# Tuning a minibinder for a Paenibacillus dehydratase

Our target was the (3R)-hydroxymyristoyl-ACP dehydratase from Paenibacillus.

Target sequence: MHFPSIESLIPHRAPFLFVDRLIHLEKGKKAVGIKHISLSEPYLLEAGGKNVFPGTLVLEALAQVSAIAEGKEAADGSLPLLAGLNGFEFTRPVYAGDTLRLEAEIIRKRRGFAISTGTIWIGESMAAQGEILSKD

Starting binder: MFVSFSFLYAAAKNPEAVESFKKMVKKMKNKEERKEYLKILKQFLKITGDPKVQKVLKKVIKELEKLQ

Predicted starting complex, target first:
Amino acid sequence: MHFPSIESLIPHRAPFLFVDRLIHLEKGKKAVGIKHISLSEPYLLEAGGKNVFPGTLVLEALAQVSAIAEGKEAADGSLPLLAGLNGFEFTRPVYAGDTLRLEAEIIRKRRGFAISTGTIWIGESMAAQGEILSKD
Amino acid sequence: MFVSFSFLYAAAKNPEAVESFKKMVKKMKNKEERKEYLKILKQFLKITGDPKVQKVLKKVIKELEKLQ
Repeated sequence: MHFPSIESLIPHRAPFLFVDRLIHLEKGKKAVGIKHISLSEPYLLEAGGKNVFPGTLVLEALAQVSAIAEGKEAADGSLPLLAGLNGFEFTRPVYAGDTLRLEAEIIRKRRGFAISTGTIWIGESMAAQGEILSKD
Repeated sequence: MFVSFSFLYAAAKNPEAVESFKKMVKKMKNKEERKEYLKILKQFLKITGDPKVQKVLKKVIKELEKLQ
């Protein structure tokens, strides 16, 4: 499978780019990305003898995939503004060693905004799901 | 309520983006959430090599620290 480079799709760069690769891209409809949580990840928090990747950054990774799904090109300087995240509840912490599958699917598009479903998987376990609202 | 960091990366070129970010920061009522955001932003500032991102991060960190 051949996808455009992530750098051609969104303006984010290391050390604040949280999508390692795409496994699905349907512009204007859906994107699925992969993020491996390495022990070298600079944002890890120690809690209870484990290295936790912050939930706010898990949602940031999903927001980056959502921007990819919407198909606004980084080169034209247009990036949809994230207006809200609704209903996201984590069923477990995210740890170093986890691999995230980040799914964003646009379910409604109006002039000036989009509503998408965002889903985060670790293996076969759904770690979180909710609604993404974006505005351009 | 979660506040996206994607906005910060775009804000390096857009002064209006800084004002929108200030509004979002003021909506962060949870003190523990603000502390987590500050930790992340300070780590980002420490490791980024992009001067435009550094400038935006310094402004944003200052605004969050005012709310503590």

Every structure and outcome here came from a computer prediction, with nothing measured at the bench.

## 1. Position 43

Let's begin with the binder's glutamine 43 to serine, which was predicted to impair binding severely. From helix 3, the glutamine had rested against the target's Pro42 and Tyr43 and hydrogen-bonded to the Pro42 backbone. The variant could not be placed reliably on the target, perhaps because serine was too short to reach that patch.

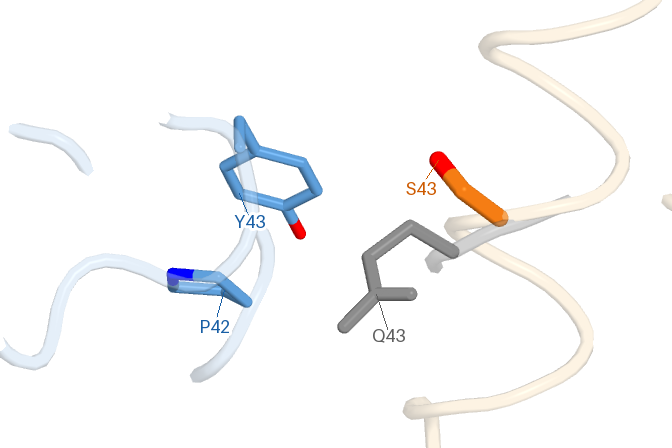
Glutamine 43 (gray) to serine (orange), with the target's Pro42 and Tyr43 in blue. Here and below, any dashes link polar atoms that lie close in one sampled model; the description keeps to bonds found in a majority of the models.

## 2. Position 48

Threonine 48 to asparagine was disfavored by the calculation. This loop residue had leaned on the target's Pro15, a contact that may have suited threonine's methyl group better than a polar amide. The variant's placement was uncertain, and the starting design stayed.

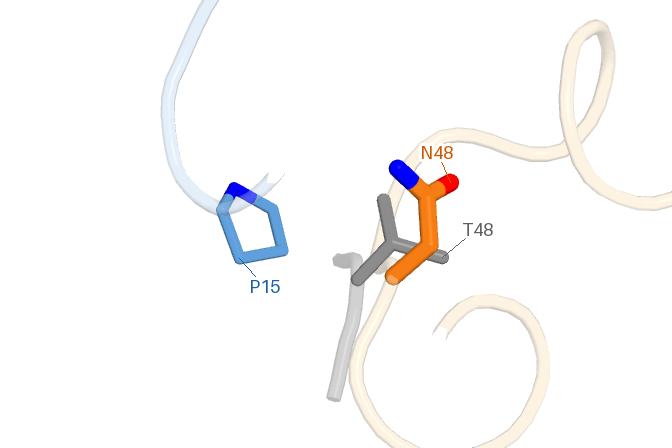
Threonine 48 to asparagine, beside the target's Pro15.

## 3. Positions 5, 7 and 9

Next came phenylalanine 5 to glutamate, phenylalanine 7 to leucine and tyrosine 9 to leucine, a combination expected to be a much weaker binder. The binder's Phe5 had met the target's Phe16, Leu57 and Glu60, its Phe7 had met target Leu81, and its Tyr9 had covered target Pro11 and His12. No dependable pose emerged. An acid near Glu60 was a plausible culprit, but the mutations came together.

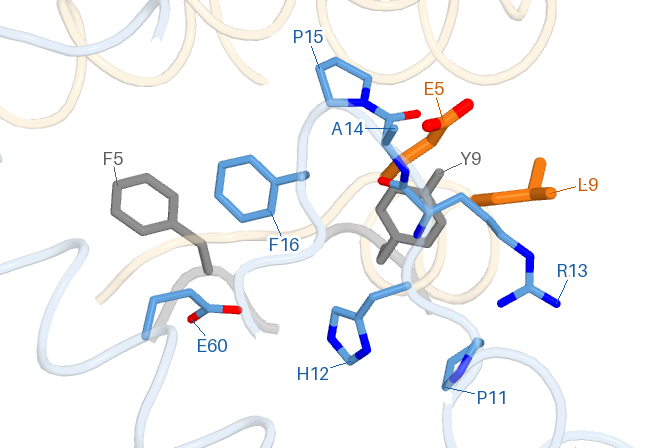
Phenylalanine 5 to glutamate and tyrosine 9 to leucine, overlaid on the earlier pose near the target's Pro11, His12, Phe16 and Glu60.

## 4. Position 39

Lysine 39 to tyrosine, in helix 3, was predicted to improve binding. The lysine had only grazed the target's Leu45. Tyrosine lay against target Tyr43 and Leu45 and hydrogen-bonded to the Leu44 backbone, so a ring with a polar tip apparently suited this site.

Nearby, the binder's Glu36 engaged target Thr56, although binder Ser6, Phe7 and Gln43 gave up contacts. This became the best design so far.

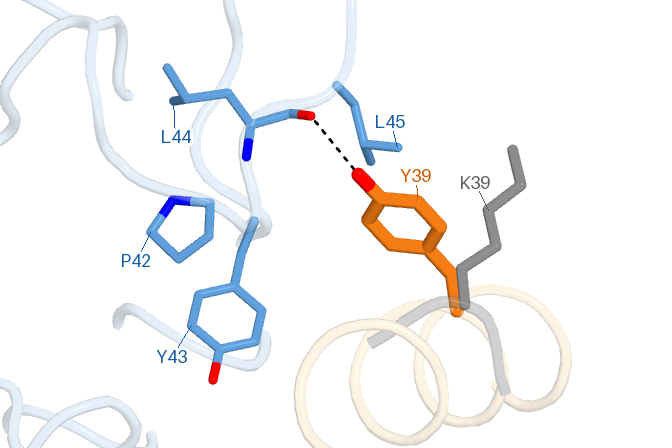
Lysine 39 to tyrosine, with the target's Tyr43, Leu44 and Leu45.

## 5. Positions 4, 13 and 48

Serine 4 to aspartate, lysine 13 to arginine and threonine 48 to valine were together strongly disfavored by the calculation. The serine had brushed target Glu60, the lysine had hydrogen-bonded to the backbone of target Asp76, and the threonine had brushed target Pro15. Repulsion between aspartate and Glu60 was possible, but without a trustworthy pose or separate tests, that remained a guess.

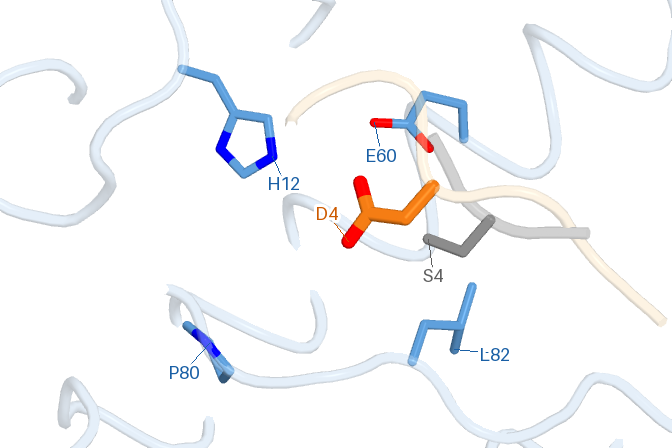
Serine 4 to aspartate, near the target's His12, Glu60 and Leu82.

## 6. Position 5

With phenylalanine 5 to tryptophan, the design was expected to be a weaker binder. The larger ring still met the target's Phe16 and Glu60 but found no new partner, while binder Gln43 lost its hydrogen bond to target Pro42. Extra bulk in this loop may have disturbed the fit elsewhere.

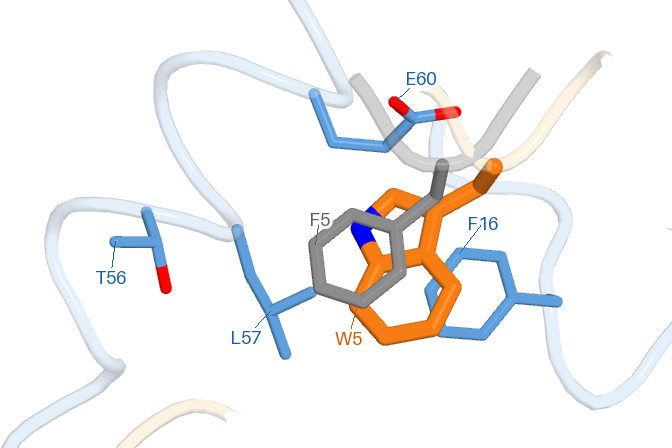
Phenylalanine 5 to tryptophan, beside the target's Phe16 and Glu60.

## 7. Positions 5, 9 and 10

This step combined phenylalanine 5 to alanine, tyrosine 9 to tryptophan and alanine 10 to leucine, and was predicted to impair binding. The new alanine kept target Phe16 but lost Glu60. The tryptophan traded target His12 for Arg13, and the leucine hardly reached target Leu81. Removing the phenyl ring probably cost packing, though its share could not be separated.

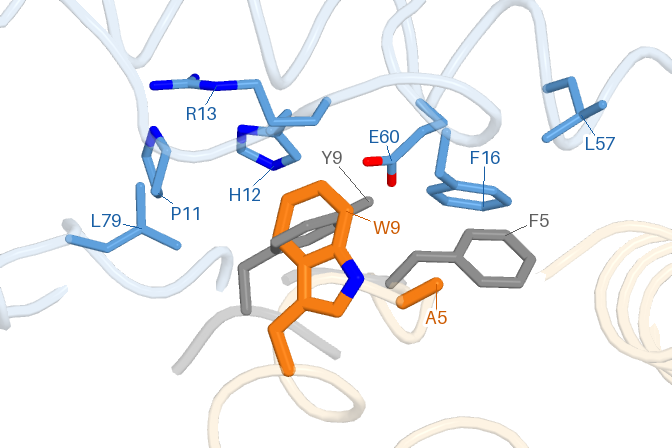
Tyrosine 9 to tryptophan and phenylalanine 5 to alanine, with the target's His12, Arg13, Phe16 and Glu60.

## 8. Position 6

Serine 6 to tyrosine, in helix 1, was disfavored by the calculation. Serine had only skimmed the target's Leu79 and Leu81. Tyrosine packed along target Leu79, Pro80 and Leu81 and hydrogen-bonded to the backbone there, while binder Glu36 stopped packing on target Thr56. The contacts gave no clear explanation, a reminder that local gains need not help the whole design.

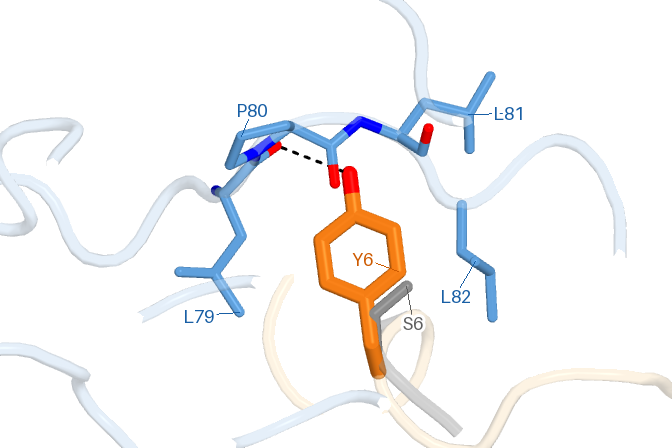
Serine 6 to tyrosine, alongside the target's Leu79, Pro80 and Leu81.

## 9. Position 2

Changing phenylalanine 2 to leucine was predicted to impair binding. From the binder's opening loop, the ring had spanned the target's Thr56, Leu59, Glu60, Leu82 and Leu85. Leucine no longer reached Glu60 or Leu82, and binder Gln43 lost its hydrogen bond. It seemed that this largely greasy site called for breadth as well as hydrophobicity.

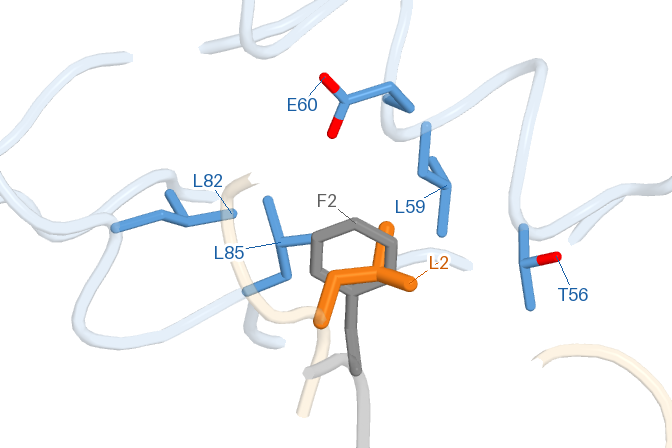
Phenylalanine 2 to leucine, among the target's Thr56, Leu59, Glu60, Leu82 and Leu85.

## 10. Position 24

Methionine 24 to arginine gave what was expected to be a stronger binder. Sitting in helix 2, methionine had made no lasting contact with the target. Arginine, long and rich in hydrogen-bond donors, reached the backbone of target Leu82, which may have contributed. It joined Tyr39 in the best design so far.

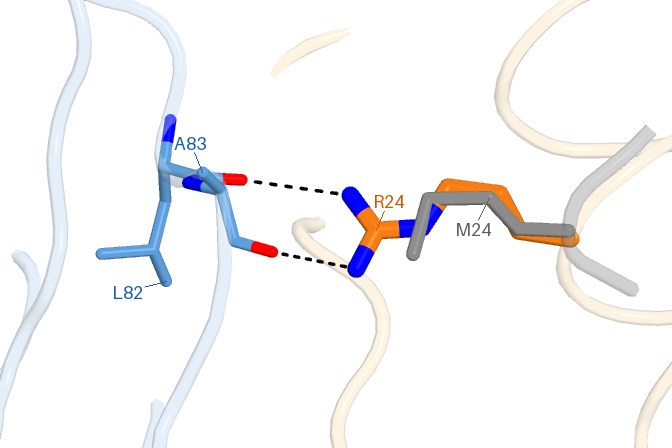
Methionine 24 to arginine, near the target's Leu82 and Ala83.

## 11. Position 9

Tyrosine 9 to leucine, now on its own, was heavily disfavored by the calculation. From helix 1, tyrosine had covered the target's Pro11, His12 and Phe16, whereas leucine held only His12. The binder's Leu8, Tyr37 and Gln43 also lost contacts, while its Phe5 and Phe7 gained some. In this background, the smaller side chain seemed to unsettle the wider interface.

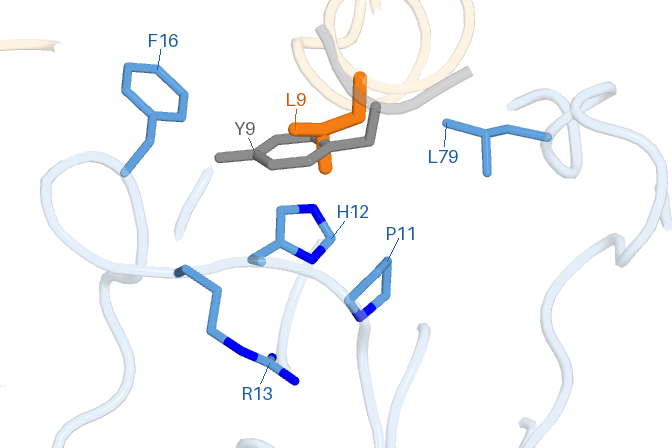
Tyrosine 9 to leucine, with the target's Pro11, His12 and Phe16.

## 12. Positions 43, 44 and 47

Back in helix 3, glutamine 43 to tyrosine, phenylalanine 44 to methionine and isoleucine 47 to lysine were predicted to impair binding greatly. The original residues had together covered the target's Pro15, Phe16, Pro42 and Tyr43. The variant found no convincing position. Removing a ring and adding a charge could each have hurt on such a nonpolar surface, as could crowding by the tyrosine.

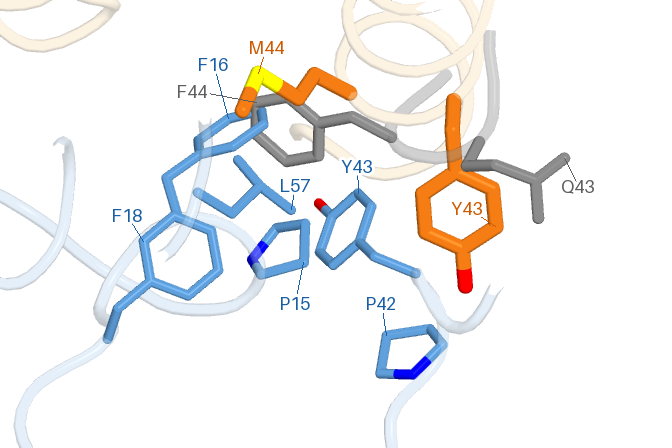
Phenylalanine 44 to methionine and glutamine 43 to tyrosine, near the target's Pro15, Phe16, Pro42 and Tyr43.

## 13. Position 10

Alanine 10 to glutamine left predicted binding about the same, and was not kept. Alanine had had no steady partner, and glutamine merely grazed the target's Leu79 and Leu81. Notice that binder Arg24 lost its hydrogen bond to target Leu82 at no evident cost, which cast doubt on that bond's importance.

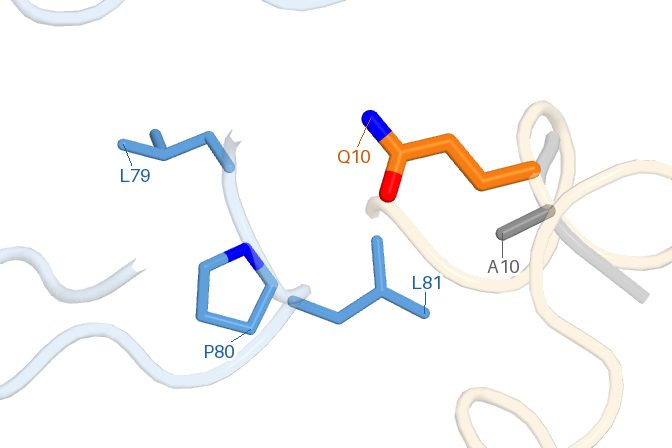
Alanine 10 to glutamine, beside the target's Leu79 and Leu81.

## 14. Positions 8, 13 and 44

With leucine 8 to isoleucine, lysine 13 to tryptophan and phenylalanine 44 to leucine, the design was expected to be a far weaker binder. Position 8 let go of target Phe16, and position 13 left target Asp76 and Gly77. Position 44 kept target Pro15 and Phe16 but lost Tyr43. The binder's Ile40 also came off Phe16, so the damage looked widespread, with no single mutation to blame.

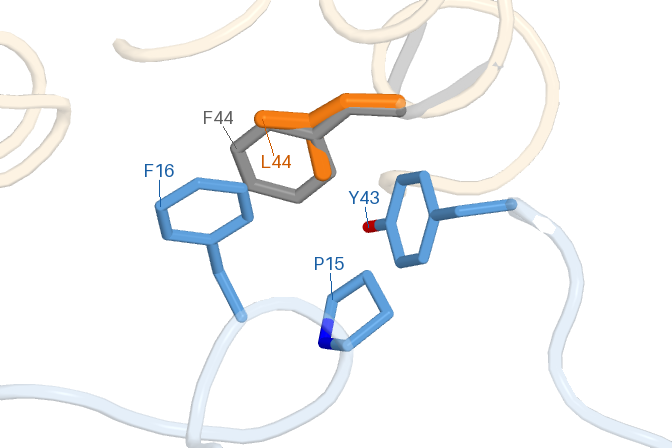
Phenylalanine 44 to leucine, with the target's Pro15, Phe16 and Tyr43.

## 15. Positions 9, 22 and 43

Tyrosine 9 to leucine, lysine 22 to leucine and glutamine 43 to isoleucine were together favored by the calculation, and all entered the best design so far. Isoleucine gave up glutamine's hydrogen bond but packed on target Pro42 as well as Tyr43. The binder's Tyr39 gained a hydrogen bond to the backbone of that same tyrosine, and its Ile47 gained packing there, while its Arg24 lost the bond to target Leu82. Position 22 made no steady contact before or after.

Remember that leucine at position 9 had fared badly alone. Here it lost target Phe16 but held both Pro11 and His12. Perhaps a better-seated helix 3 made it tolerable, although no variant isolated the source of the gain.

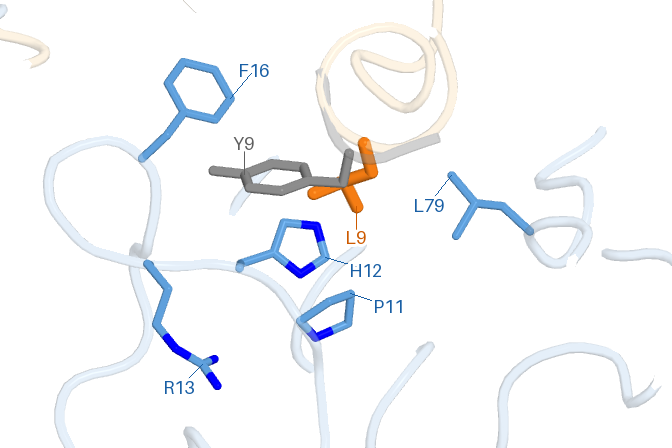
Tyrosine 9 to leucine, near the target's Pro11, His12 and Phe16.

## 16. Position 36

Glutamate 36 to aspartate, in helix 3, was predicted to impair binding. Glutamate had lain against the target's Pro54 and Thr56, hydrogen-bonding to both the backbone and side chain of Thr56. Aspartate kept only the side-chain bond, and binder Phe44 slipped off target Tyr43. With the charge unchanged, the likely issue was reach.

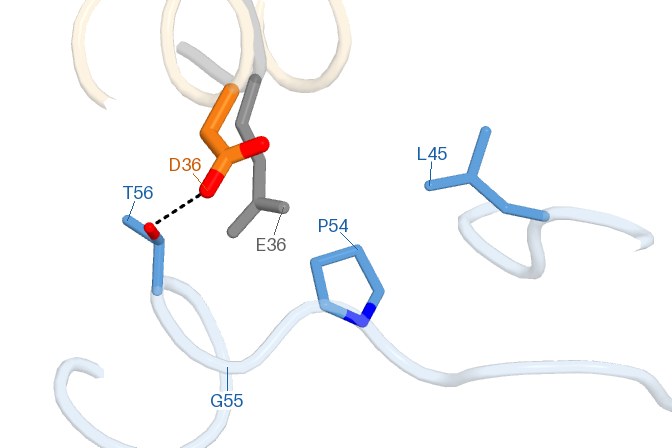
Glutamate 36 to aspartate, beside the target's Pro54 and Thr56.

## 17. Position 5

Phenylalanine 5 to methionine produced what was expected to be a much weaker binder. Methionine kept target Phe16 and made a backbone hydrogen bond to target Glu60, but lost the ring's packing on Thr56 and Glu60. The binder shifted, gaining contacts near its N-terminus while its Phe2 and Ser4 left target Leu82. The rigid phenyl ring had probably helped to set the pose.

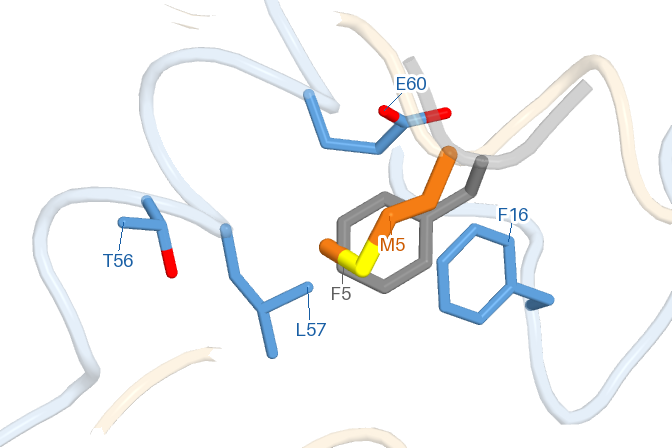
Phenylalanine 5 to methionine, among the target's Phe16, Thr56 and Glu60.

## 18. Position 43

Isoleucine 43 to glutamate was disfavored by the calculation. Glutamate stayed on the target's Tyr43 but lost Pro42, and binder Ile47 came away from that tyrosine. A carboxylate presumably covered these rings less well than a branched hydrocarbon.

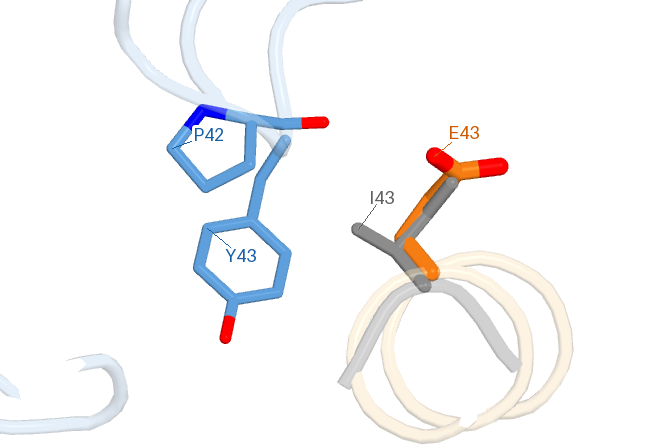
Isoleucine 43 to glutamate, with the target's Pro42 and Tyr43.

## 19. Position 9

Leucine 9 to asparagine made little difference to predicted binding, so leucine stayed. Asparagine still rested on the target's Pro11, and replaced packing on target His12 with a hydrogen bond, apparently an even trade.

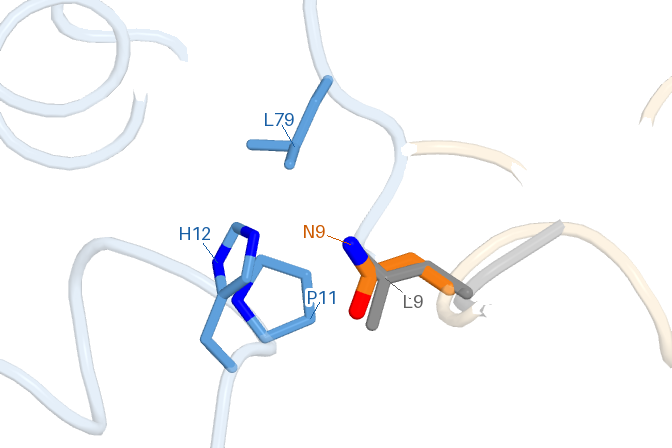
Leucine 9 to asparagine, beside the target's Pro11 and His12.

## What this target wanted

The best design overall came from step 15. It carried tyrosine 9 to leucine, lysine 22 to leucine, methionine 24 to arginine, lysine 39 to tyrosine and glutamine 43 to isoleucine. Its interface was confidently modelled, and it was expected to be a far stronger binder than the start.

Final binder: MFVSFSFLLAAAKNPEAVESFLKRVKKMKNKEERKEYLYILKIFLKITGDPKVQKVLKKVIKELEKLQ

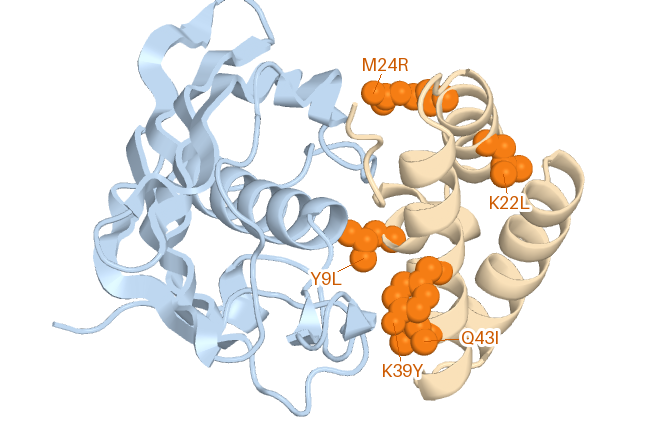
The final complex, with the target in pale blue, the binder in pale orange and the mutated side chains as orange spheres.

So what should you take away? In the binder's opening loop, the predictions favored phenylalanine at position 2, against target Leu59, Leu82 and Leu85, and at position 5, against target Phe16 and Glu60. Along helix 3, they favored a hydrophobic face of Ile40, Ile43, Phe44 and Ile47 over the target's Pro15, Phe16, Pro42 and Tyr43, though only position 43 was tested alone. Beside that face, they preferred residues that both packed and hydrogen-bonded: glutamate at 36 and tyrosine at 39.

Arginine was favored at binder position 24, although its contact did not persist. Position 9 depended on context, preferring tyrosine to leucine earlier but accepting leucine or asparagine later.

As for what to avoid, the predictions went against a smaller side chain at binder position 2 or 36, a larger or more flexible one at 5, tyrosine at 6, serine or glutamate at 43, and asparagine at 48.